# Nanobody design against a Deinococcus XRE family protein

The target is a putative transcriptional regulator of the XRE family from Deinococcus.

Target sequence, possibly a single domain: MPARKPQPTDPLVQEVRIRVGQRIRELRLAKGMNQDEFAAAAGIHRTHPGKLENAQIDPQLSTLVKVASALGVRVDELLT

Starting nanobody (VHH), numbered sequentially along the chain: QVKLQQSGGGLVQPGGSLRLSCAASESVPNILANGWYRQAPGNQRELVATILSNGKTYYADSVKGRFTISRDNAKNTVYLQMNNLEPGDTAVYYCNLAARDERGEEVHYWGQGTQVTVSS

Predicted complex (target, then binder):
């Protein structure tokens, strides 16, 4: 069987992932945290901050809740 | 290689003002944020102020209304204007520049540190 070619992410989903990632980075940097400190504060894997901020993964709601809590914001503030 | 050169510290009486400068040796592409941190003896380093690439600023509660961060992109320089200084502001101040490298990874550059002493 030939290797499957990667399929493009839905453009609407990718647009939201980019906005969320930019917002996460803004809030993290506003609090003066590097990515390792942020991962520890949010209780997420240390590779997740980079992937989230660079829109490289589609986060679960549970992940966004942990992230918002660590940043001291409501989840809906990650979507603006 | 990018280097951050700090200047502007010193000894000042309470109520006085100082302006710290942090100049990058060259233009840095893909800047994410500039920050000022401080560390007093026996304490952990703490964030003082942040300016994001989009111009938004953030301040520690202890310095709000007294300190102002700004950036002059033409000079590759970030500033911290410190007014109404208090003895509790005595610390070594460090500037930080966060940027995205060629691989998209976040990198940080740090200045050498500048002593600020507020003595009564």
């Amino acid at each position: 069987m030939p290797a499957r070619k990667p399929q493009p992410t839905d453009p609407l989903v990718q647009e939201v992932r980019i906005r969320v990632g930019q917002r996460i980075r803004e809030l993290r940097l506003a609090k003066g945290m590097n990515q390792d400190e942020f991962a520890a504060a949010a209780g997420i894997h240390r590779t997740h901050p980079g992937k989230l901020e660079n829109a490289q993964i589609d986060p679960q709601l549970s992940t966004l809740v942990k992230v918002a809590s660590a940043l001291g914001v409501r989840v809906d503030e990650l979507l603006t | 290689q990018v280097k951050l050169q700090q200047s502007g510290g010193g000894l000042v009486q309470p109520g006085g003002s100082l302006r710290l400068s942090c100049a990058a040796s060259e233009s840095v592409p893909n800047i994410l944020a500039n920050g000022w941190y401080r560390q007093a003896p026996g304490n952990q380093r703490e964030l003082v102020a942040t300016i994001l690439s989009n111009g938004k600023t953030y301040y520690a509660d202890s310095v709000k209304g007294r300190f102002t961060i700004s950036r002059d992109n033409a000079k590759n320089t970030v500033y911290l204007q410190m007014n109404n200084l208090e003895p509790g502001d005595t610390a070594v101040y460090y500037c930080n520049l966060a940027a995205r490298d060629e691989r998209g990874e976040e990198v940080h550059y740090w200045g050498q540190g500048t002593q600020v002493t507020v003595s009564s």

All structures and binding outcomes described here are computed rather than measured.

## Trial 1: L52I + G104R

L52I + G104R scores level with the starting design, which is retained. In the binder's CDR2, isoleucine lies against target E26 just as leucine does, consistent with their similar size and hydrophobicity. In CDR3, G104 only grazes target N54, and the arginine replacing it finds no lasting partner.

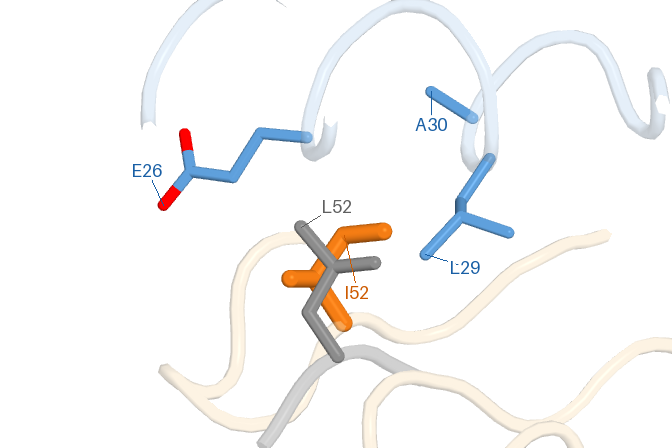
L52I beside target E26, L29 and A30, with the old side chain gray, the new one orange and target residues blue. Here and below, any dashes link polar atoms that lie close in one sampled model; the discussion ignores those that don't recur across predictions.

## Trial 2: T50R

The predicted effect of T50R is strongly negative, and the edit is discarded. Binder T50, in CDR2, rests against A30 in a target helix. With arginine there, the complex cannot be modelled reliably. A long, charged side chain probably fits poorly where a compact one meets the alanine's methyl group.

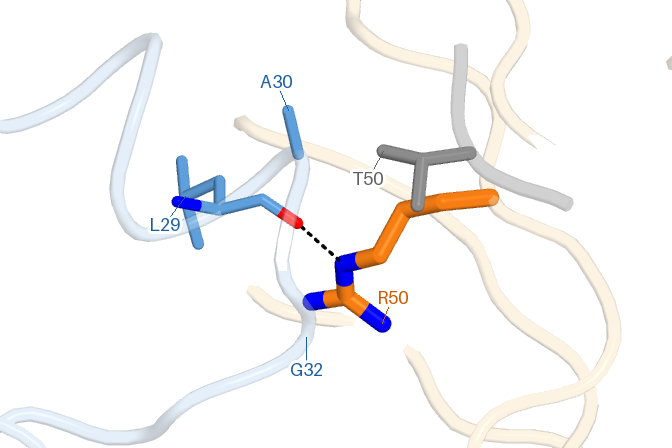
T50R with target L29, A30 and G32.

## Trial 3: R100E + V107P

R100E + V107P is expected to enhance affinity and becomes the best design so far. Binder R100, in CDR3, sits near the similarly charged target R25, and glutamate turns this repulsion into a salt bridge. Neither valine nor proline at binder position 107 makes steady contact.

Elsewhere, binder L52 gains contact with target L29, and binder H108 with target N34. Binder Y58 forms a hydrogen bond to target E26, while binder N54 loses its own. Charge reversal is a plausible source of the gain, but the proline could also contribute by stiffening the loop.

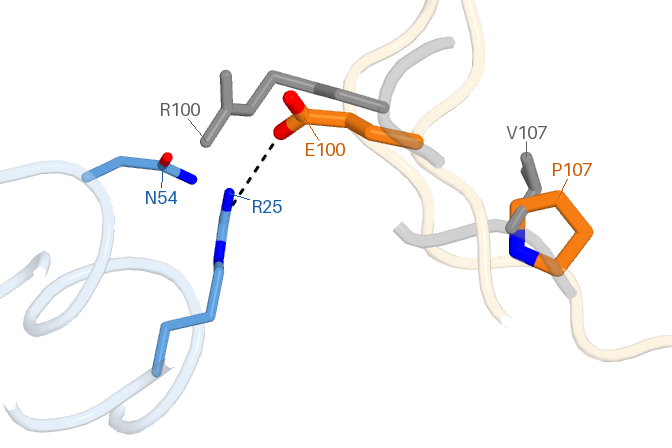
R100E + V107P with target R25 and N54.

## Trial 4: K56E + E106I

K56E + E106I scores far below the best design so far and is dropped. Binder K56, in CDR2, forms a salt bridge with target E26 despite lying near target R23. Binder E106, in CDR3, forms one with target R28 despite lying near target E53. The variant has no dependable binding geometry. Neither replacement can preserve its salt bridge, which may outweigh any relief from like charges, though the two effects cannot be separated.

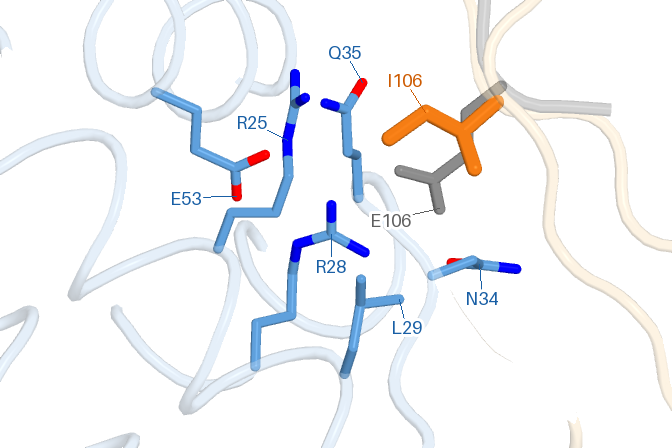
E106I laid onto the earlier design's pose, with target R25, R28, L29, N34, Q35 and E53.

## Trial 5: L52Y + E100T

The calculation strongly disfavors L52Y + E100T, so neither edit is kept. Beforehand, binder L52 nestles against target E26 and L29, and binder E100 pairs with target R25. Afterwards, the binder's placement is uncertain. Tyrosine may be too bulky for the leucine's space, and neutral threonine cannot form a salt bridge; either could be responsible.

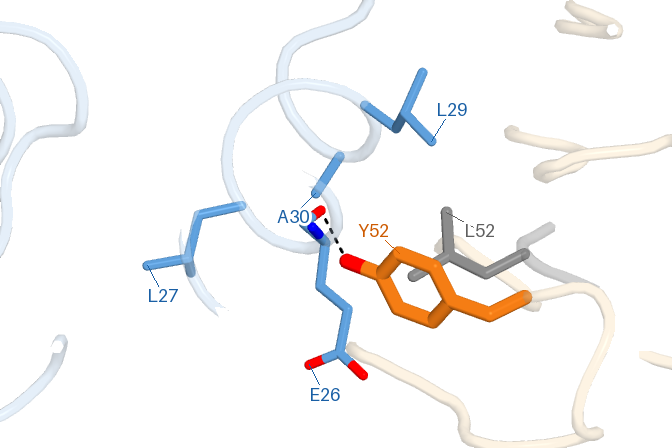
L52Y with target E26, L27, L29 and A30.

## Trial 6: R103S + H108K

R103S + H108K is expected to be a stronger binder and becomes the best design so far. Both edits lie in CDR3, where position 103 has no steady target contact before or after. Binder H108 leans on target N34, whereas the longer, positively charged lysine forms a salt bridge with target E37 and a hydrogen bond to the backbone of target G32.

Other contacts shift too. Binder T50 gains a hydrogen bond to the target A30 backbone, and binder K56 and Y58 settle against target E26. Binder L32, A33 and Y37 lose their contacts with target R25, L29 and G32, respectively. The lysine's new bonds may explain the improvement, but it is not tested alone.

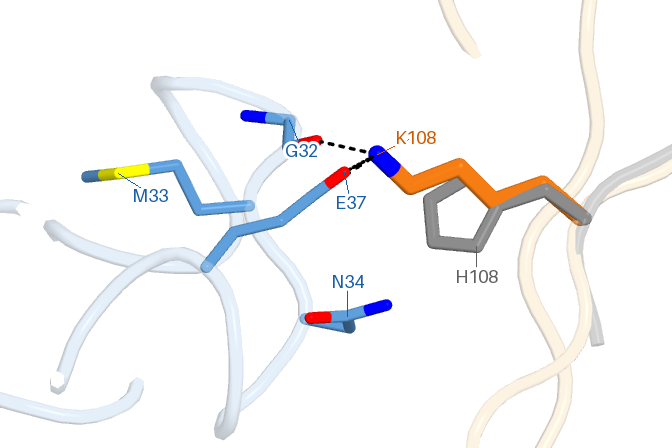
H108K with target G32, M33, N34 and E37, the old binder laid onto the new pose.

## Trial 7: K108M

K108M is expected to reduce affinity, and lysine is retained. Methionine has a similar length but no charged amino group, so it loses the bonds to target E37 and the G32 backbone and merely brushes G32. Binder Y58 also stops lying against target E26. This single edit suggests that binder position 108 benefits from a polar group able to engage E37.

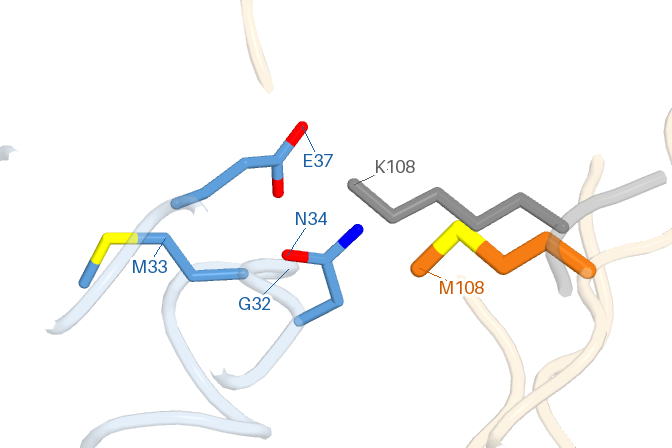
K108M with target G32, M33, N34 and E37.

## Trial 8: A98L

The predicted effect of A98L is positive, making this the best design so far. Alanine at this CDR3 position makes no steady target contact, while leucine reaches N34 in the target loop between the contacted helices. Binder E106 also gains contact with N34, a hydrogen bond to it through its own backbone, and a hydrogen bond to the target Q35 backbone. The gain belongs to this edit alone, probably because leucine fills a gap and helps seat CDR3.

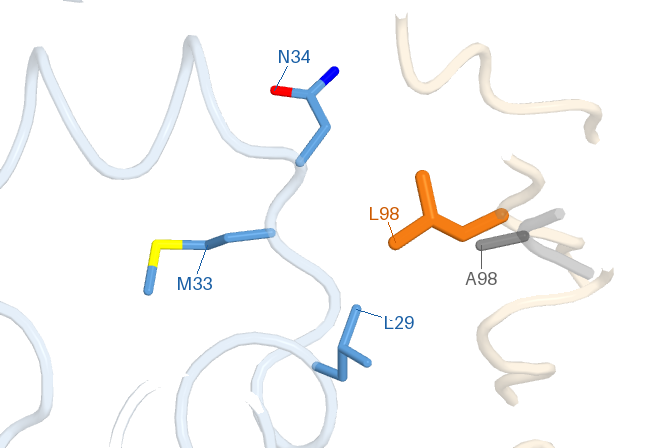
A98L with target L29, M33 and N34.

## Trial 9: T50N + L98R

T50N + L98R scores far below the best design so far and is not carried forward. Binder N50 hydrogen-bonds to the backbone of target L29 and A30 but lacks threonine's close fit against A30. Binder R98 lies against target L29 and G32 instead of N34. Binder E106 loses its backbone-mediated hydrogen bonds with target N34 and Q35, and binder Y58 fits less closely against target E26. A regained salt bridge between binder E100 and target R25 apparently cannot compensate.

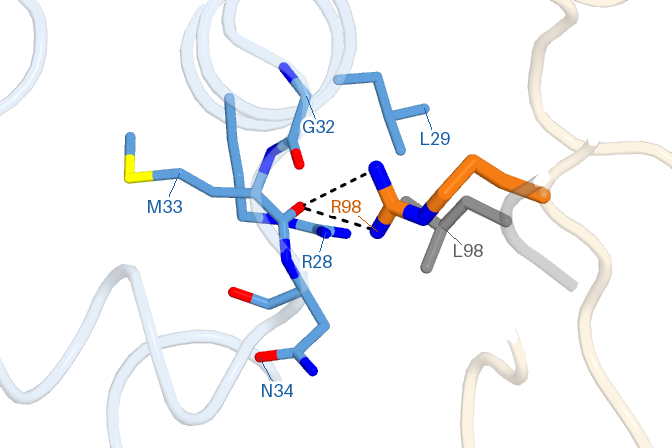
L98R with target R28, L29, G32, M33 and N34.

## Trial 10: E100Y + K108H

The predicted effect of E100Y + K108H is neutral, leaving the best design so far unchanged. In that design, binder E100 only skims target R25, so little seems lost when tyrosine makes no steady contact. Binder H108 gives up lysine's salt bridge and its bond to target G32, but rests against target E37 and hydrogen-bonds to it. Histidine therefore appears to be a workable alternative partner for E37.

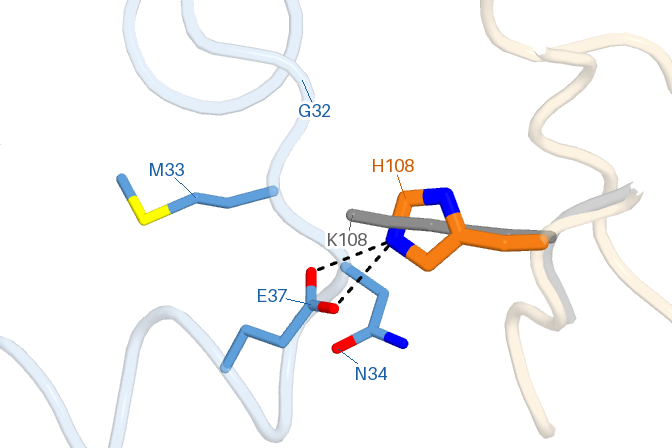
K108H with target G32, M33, N34 and E37.

## Trial 11: L52Y + Y58D

L52Y + Y58D is expected to be a much weaker binder and is set aside. Binder Y52 contacts target L29 and A30, whereas leucine contacts E26 and L29. Binder Y58, also in CDR2, covers target E26 and A30 and hydrogen-bonds to E26; the short aspartate hardly reaches A30 and shares the charge of E26.

Binder L32 loses contact with target L29, framework L47 with target K31, and binder T50 loses its hydrogen bond to target A30. Together, the edits seem to loosen the fit along this helix.

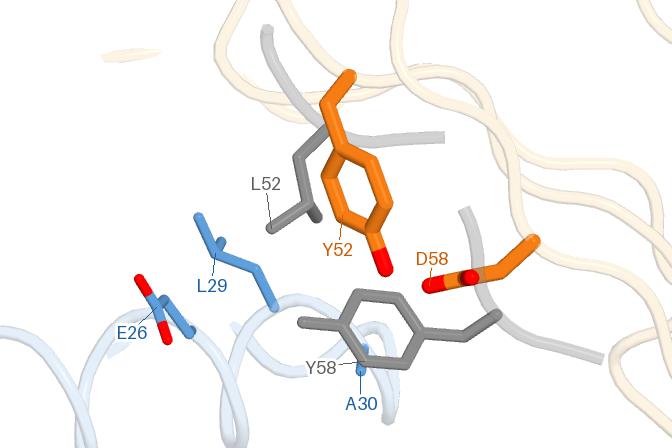
L52Y + Y58D with target E26, L29 and A30.

## Trial 12: E105L

E105L is expected to leave affinity essentially unchanged and is not adopted. Binder E105, in CDR3, lies near the similarly charged target D36. Leucine removes that pairing but makes no stable contact of its own, suggesting that the repulsion costs little.

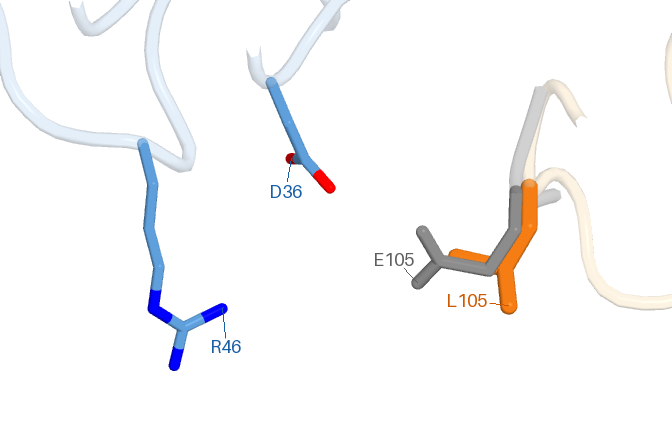
E105L with target D36 and R46.

## Trial 13: T50F + Y58I

T50F + Y58I is strongly disfavored by the calculation and is discarded. Binder F50 spreads across target L29, A30 and G32 but cannot supply threonine's hydrogen bond to the A30 backbone. Binder I58 keeps contact with A30 but loses target E26, and framework L47 loses target K31. The broader contact at position 50 apparently fails to offset these losses, although neither edit is isolated.

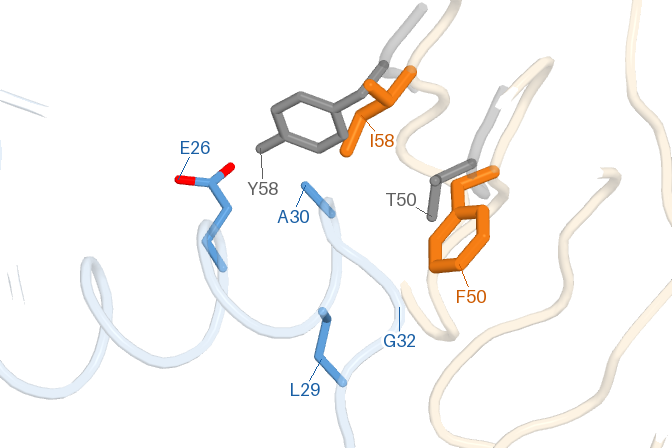
T50F + Y58I with target E26, L29, A30 and G32.

## Trial 14: E105D

E105D scores about the same as the best design so far, so glutamate stays. The shorter aspartate keeps the negative charge but no longer sits close to target D36 and has no steady partner. As with leucine, the result suggests that binder position 105 contributes little.

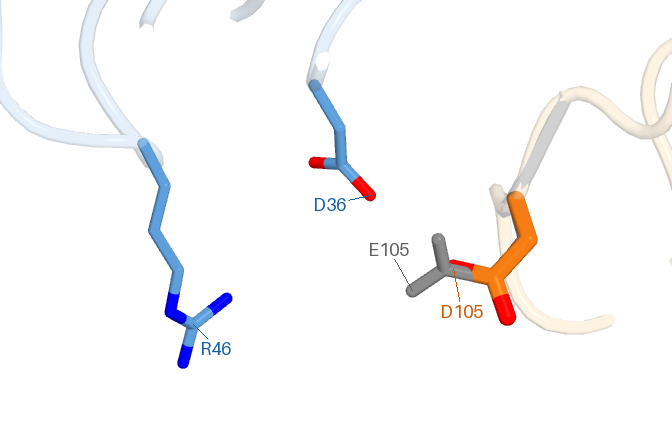
E105D with target D36 and R46.

## Trial 15: Y58F + K108H

Y58F + K108H is favored by the calculation and becomes the best design so far. Binder F58 keeps an aromatic ring against target E26 and A30 while losing the hydroxyl's hydrogen bond to E26. Binder H108 again trades lysine's bonds for a hydrogen bond and close contact with target E37. The neutral result with K108H in trial 10 hints that phenylalanine helps, but that trial also includes E100Y. The contacts alone do not explain the gain.

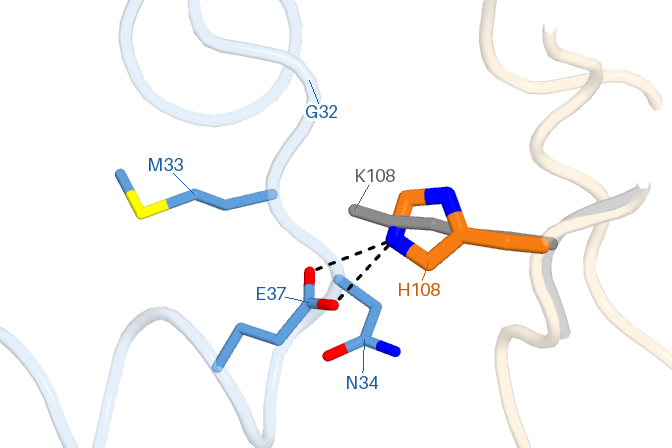
K108H with target G32, M33, N34 and E37.

## Trial 16: L32I + L52G

L32I + L52G is expected to reduce affinity sharply, and both leucines are retained. In CDR1, binder I32 preserves the contact with target L29. Binder G52, having no side chain, loses target E26 and L29. Binder T50 also detaches from target A30, and binder F58 from target E26. Glycine is the likelier cause, since leucine at 52 appears to support neighboring CDR2 contacts.

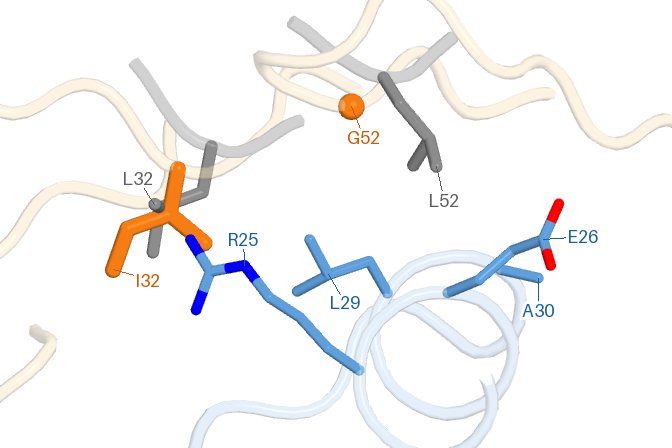
L32I + L52G with target R25, E26, L29 and A30.

## Trial 17: T50I + E106W

The predicted effect of T50I + E106W is strongly negative, and the pair is dropped. Binder T50 hydrogen-bonds to the target A30 backbone, while binder E106 forms a salt bridge with target R28 and bonds with N34 and Q35. No reliable complex emerges for the variant. Isoleucine lacks the hydroxyl, and tryptophan replaces a carboxylate with a bulky ring, so either edit could disrupt binding.

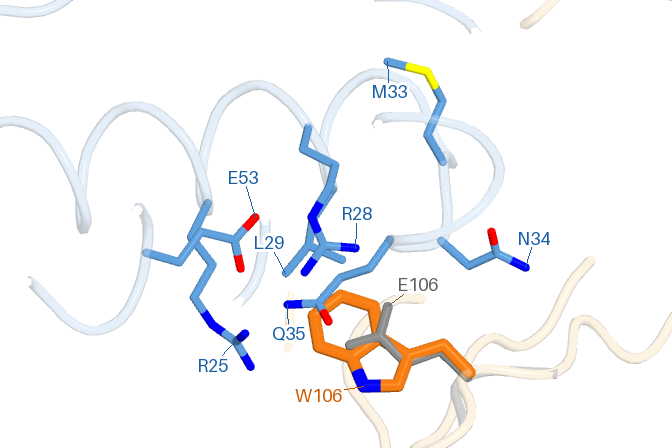
E106W laid onto the earlier design's pose, with target R25, R28, L29, M33, N34, Q35 and E53.

## Trial 18: F58Y + H108L

F58Y + H108L scores far below the best design so far and is not kept. Binder Y58 restores the hydrogen bond to target E26, but its ring now rests only on A30. Binder L108 cannot hydrogen-bond to target E37 and scarcely reaches it. Binder L52 also loses contact with target E26, and binder E106 fits less closely against target N34. Tyrosine is tolerated in earlier designs, so suspicion falls mainly on the nonpolar leucine, in line with K108M.

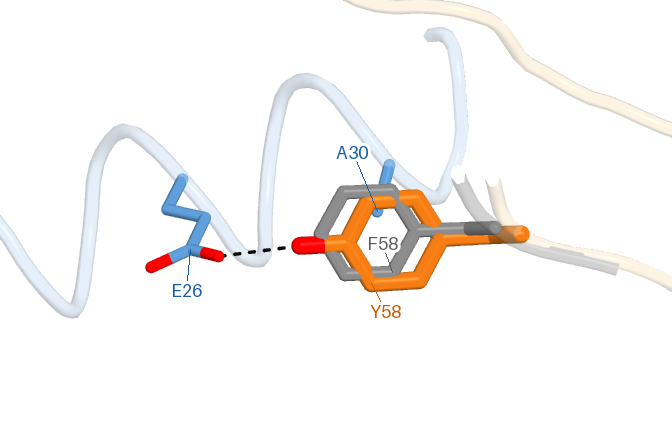
F58Y with target E26 and A30.

## Trial 19: E106T + H108Y

E106T + H108Y is expected to be a far weaker binder and is discarded. Binder E106 engages target R28, N34 and Q35, and binder H108 engages target E37, whereas the variant cannot be positioned with confidence. Threonine is short and uncharged, and tyrosine may be too large for histidine's place. Their separate effects remain unknown.

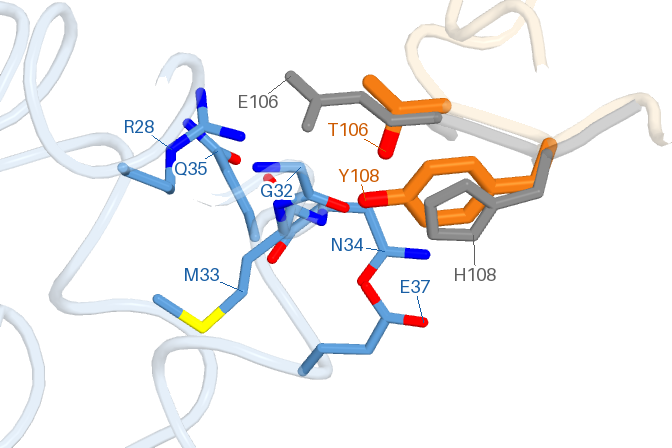
E106T + H108Y laid onto the earlier design's pose, with target R28, G32, M33, N34, Q35 and E37.

## Final design and target preferences

The best design overall comes from trial 15 and carries Y58F + A98L + R100E + R103S + V107P, with position 108 back at its original histidine. It scores far above the starting design, and its interface is predicted with confidence.

Final sequence: QVKLQQSGGGLVQPGGSLRLSCAASESVPNILANGWYRQAPGNQRELVATILSNGKTFYADSVKGRFTISRDNAKNTVYLQMNNLEPGDTAVYYCNLLAEDESGEEPHYWGQGTQVTVSS

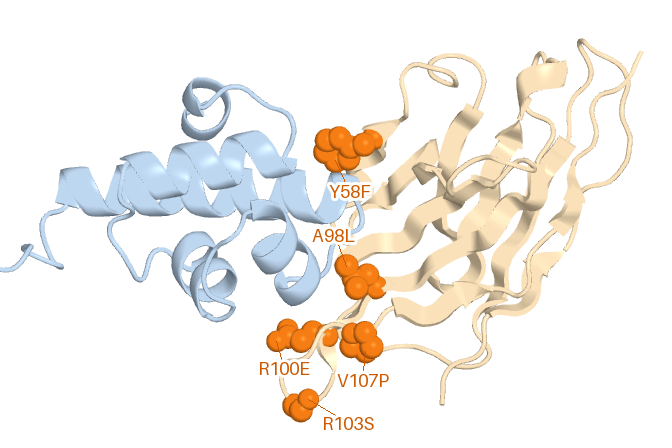
The whole final complex, with the target pale blue, the binder pale orange and side chains that differ from the start as orange spheres.

Along the target helix bearing E26, L29 and A30, the predictions favor a close CDR2 fit. They prefer compact, hydrogen-bonding threonine at binder position 50, leucine or a similar aliphatic residue at 52, an aromatic ring at 58, and lysine at 56 to pair with target E26. Binder L32 and L47 flank this patch at target L29 and K31.

In CDR3, the predictions favor leucine at 98 against target N34, glutamate at 106 to engage target R28, N34 and Q35, and histidine or lysine at 108 for target E37. Binder position 105 tolerates both substitutions tried. Position 100 appears not to need a lasting salt bridge, though avoiding a positive charge near target R25 may help.

The calculations disfavor arginine at binder position 50 and nonpolar replacements at 108. They also disfavor every variant that otherwise replaces T50, puts tyrosine or glycine at 52, removes the ring at 58, or replaces K56, L98 or E106, although these results come from paired edits and leave individual effects less certain.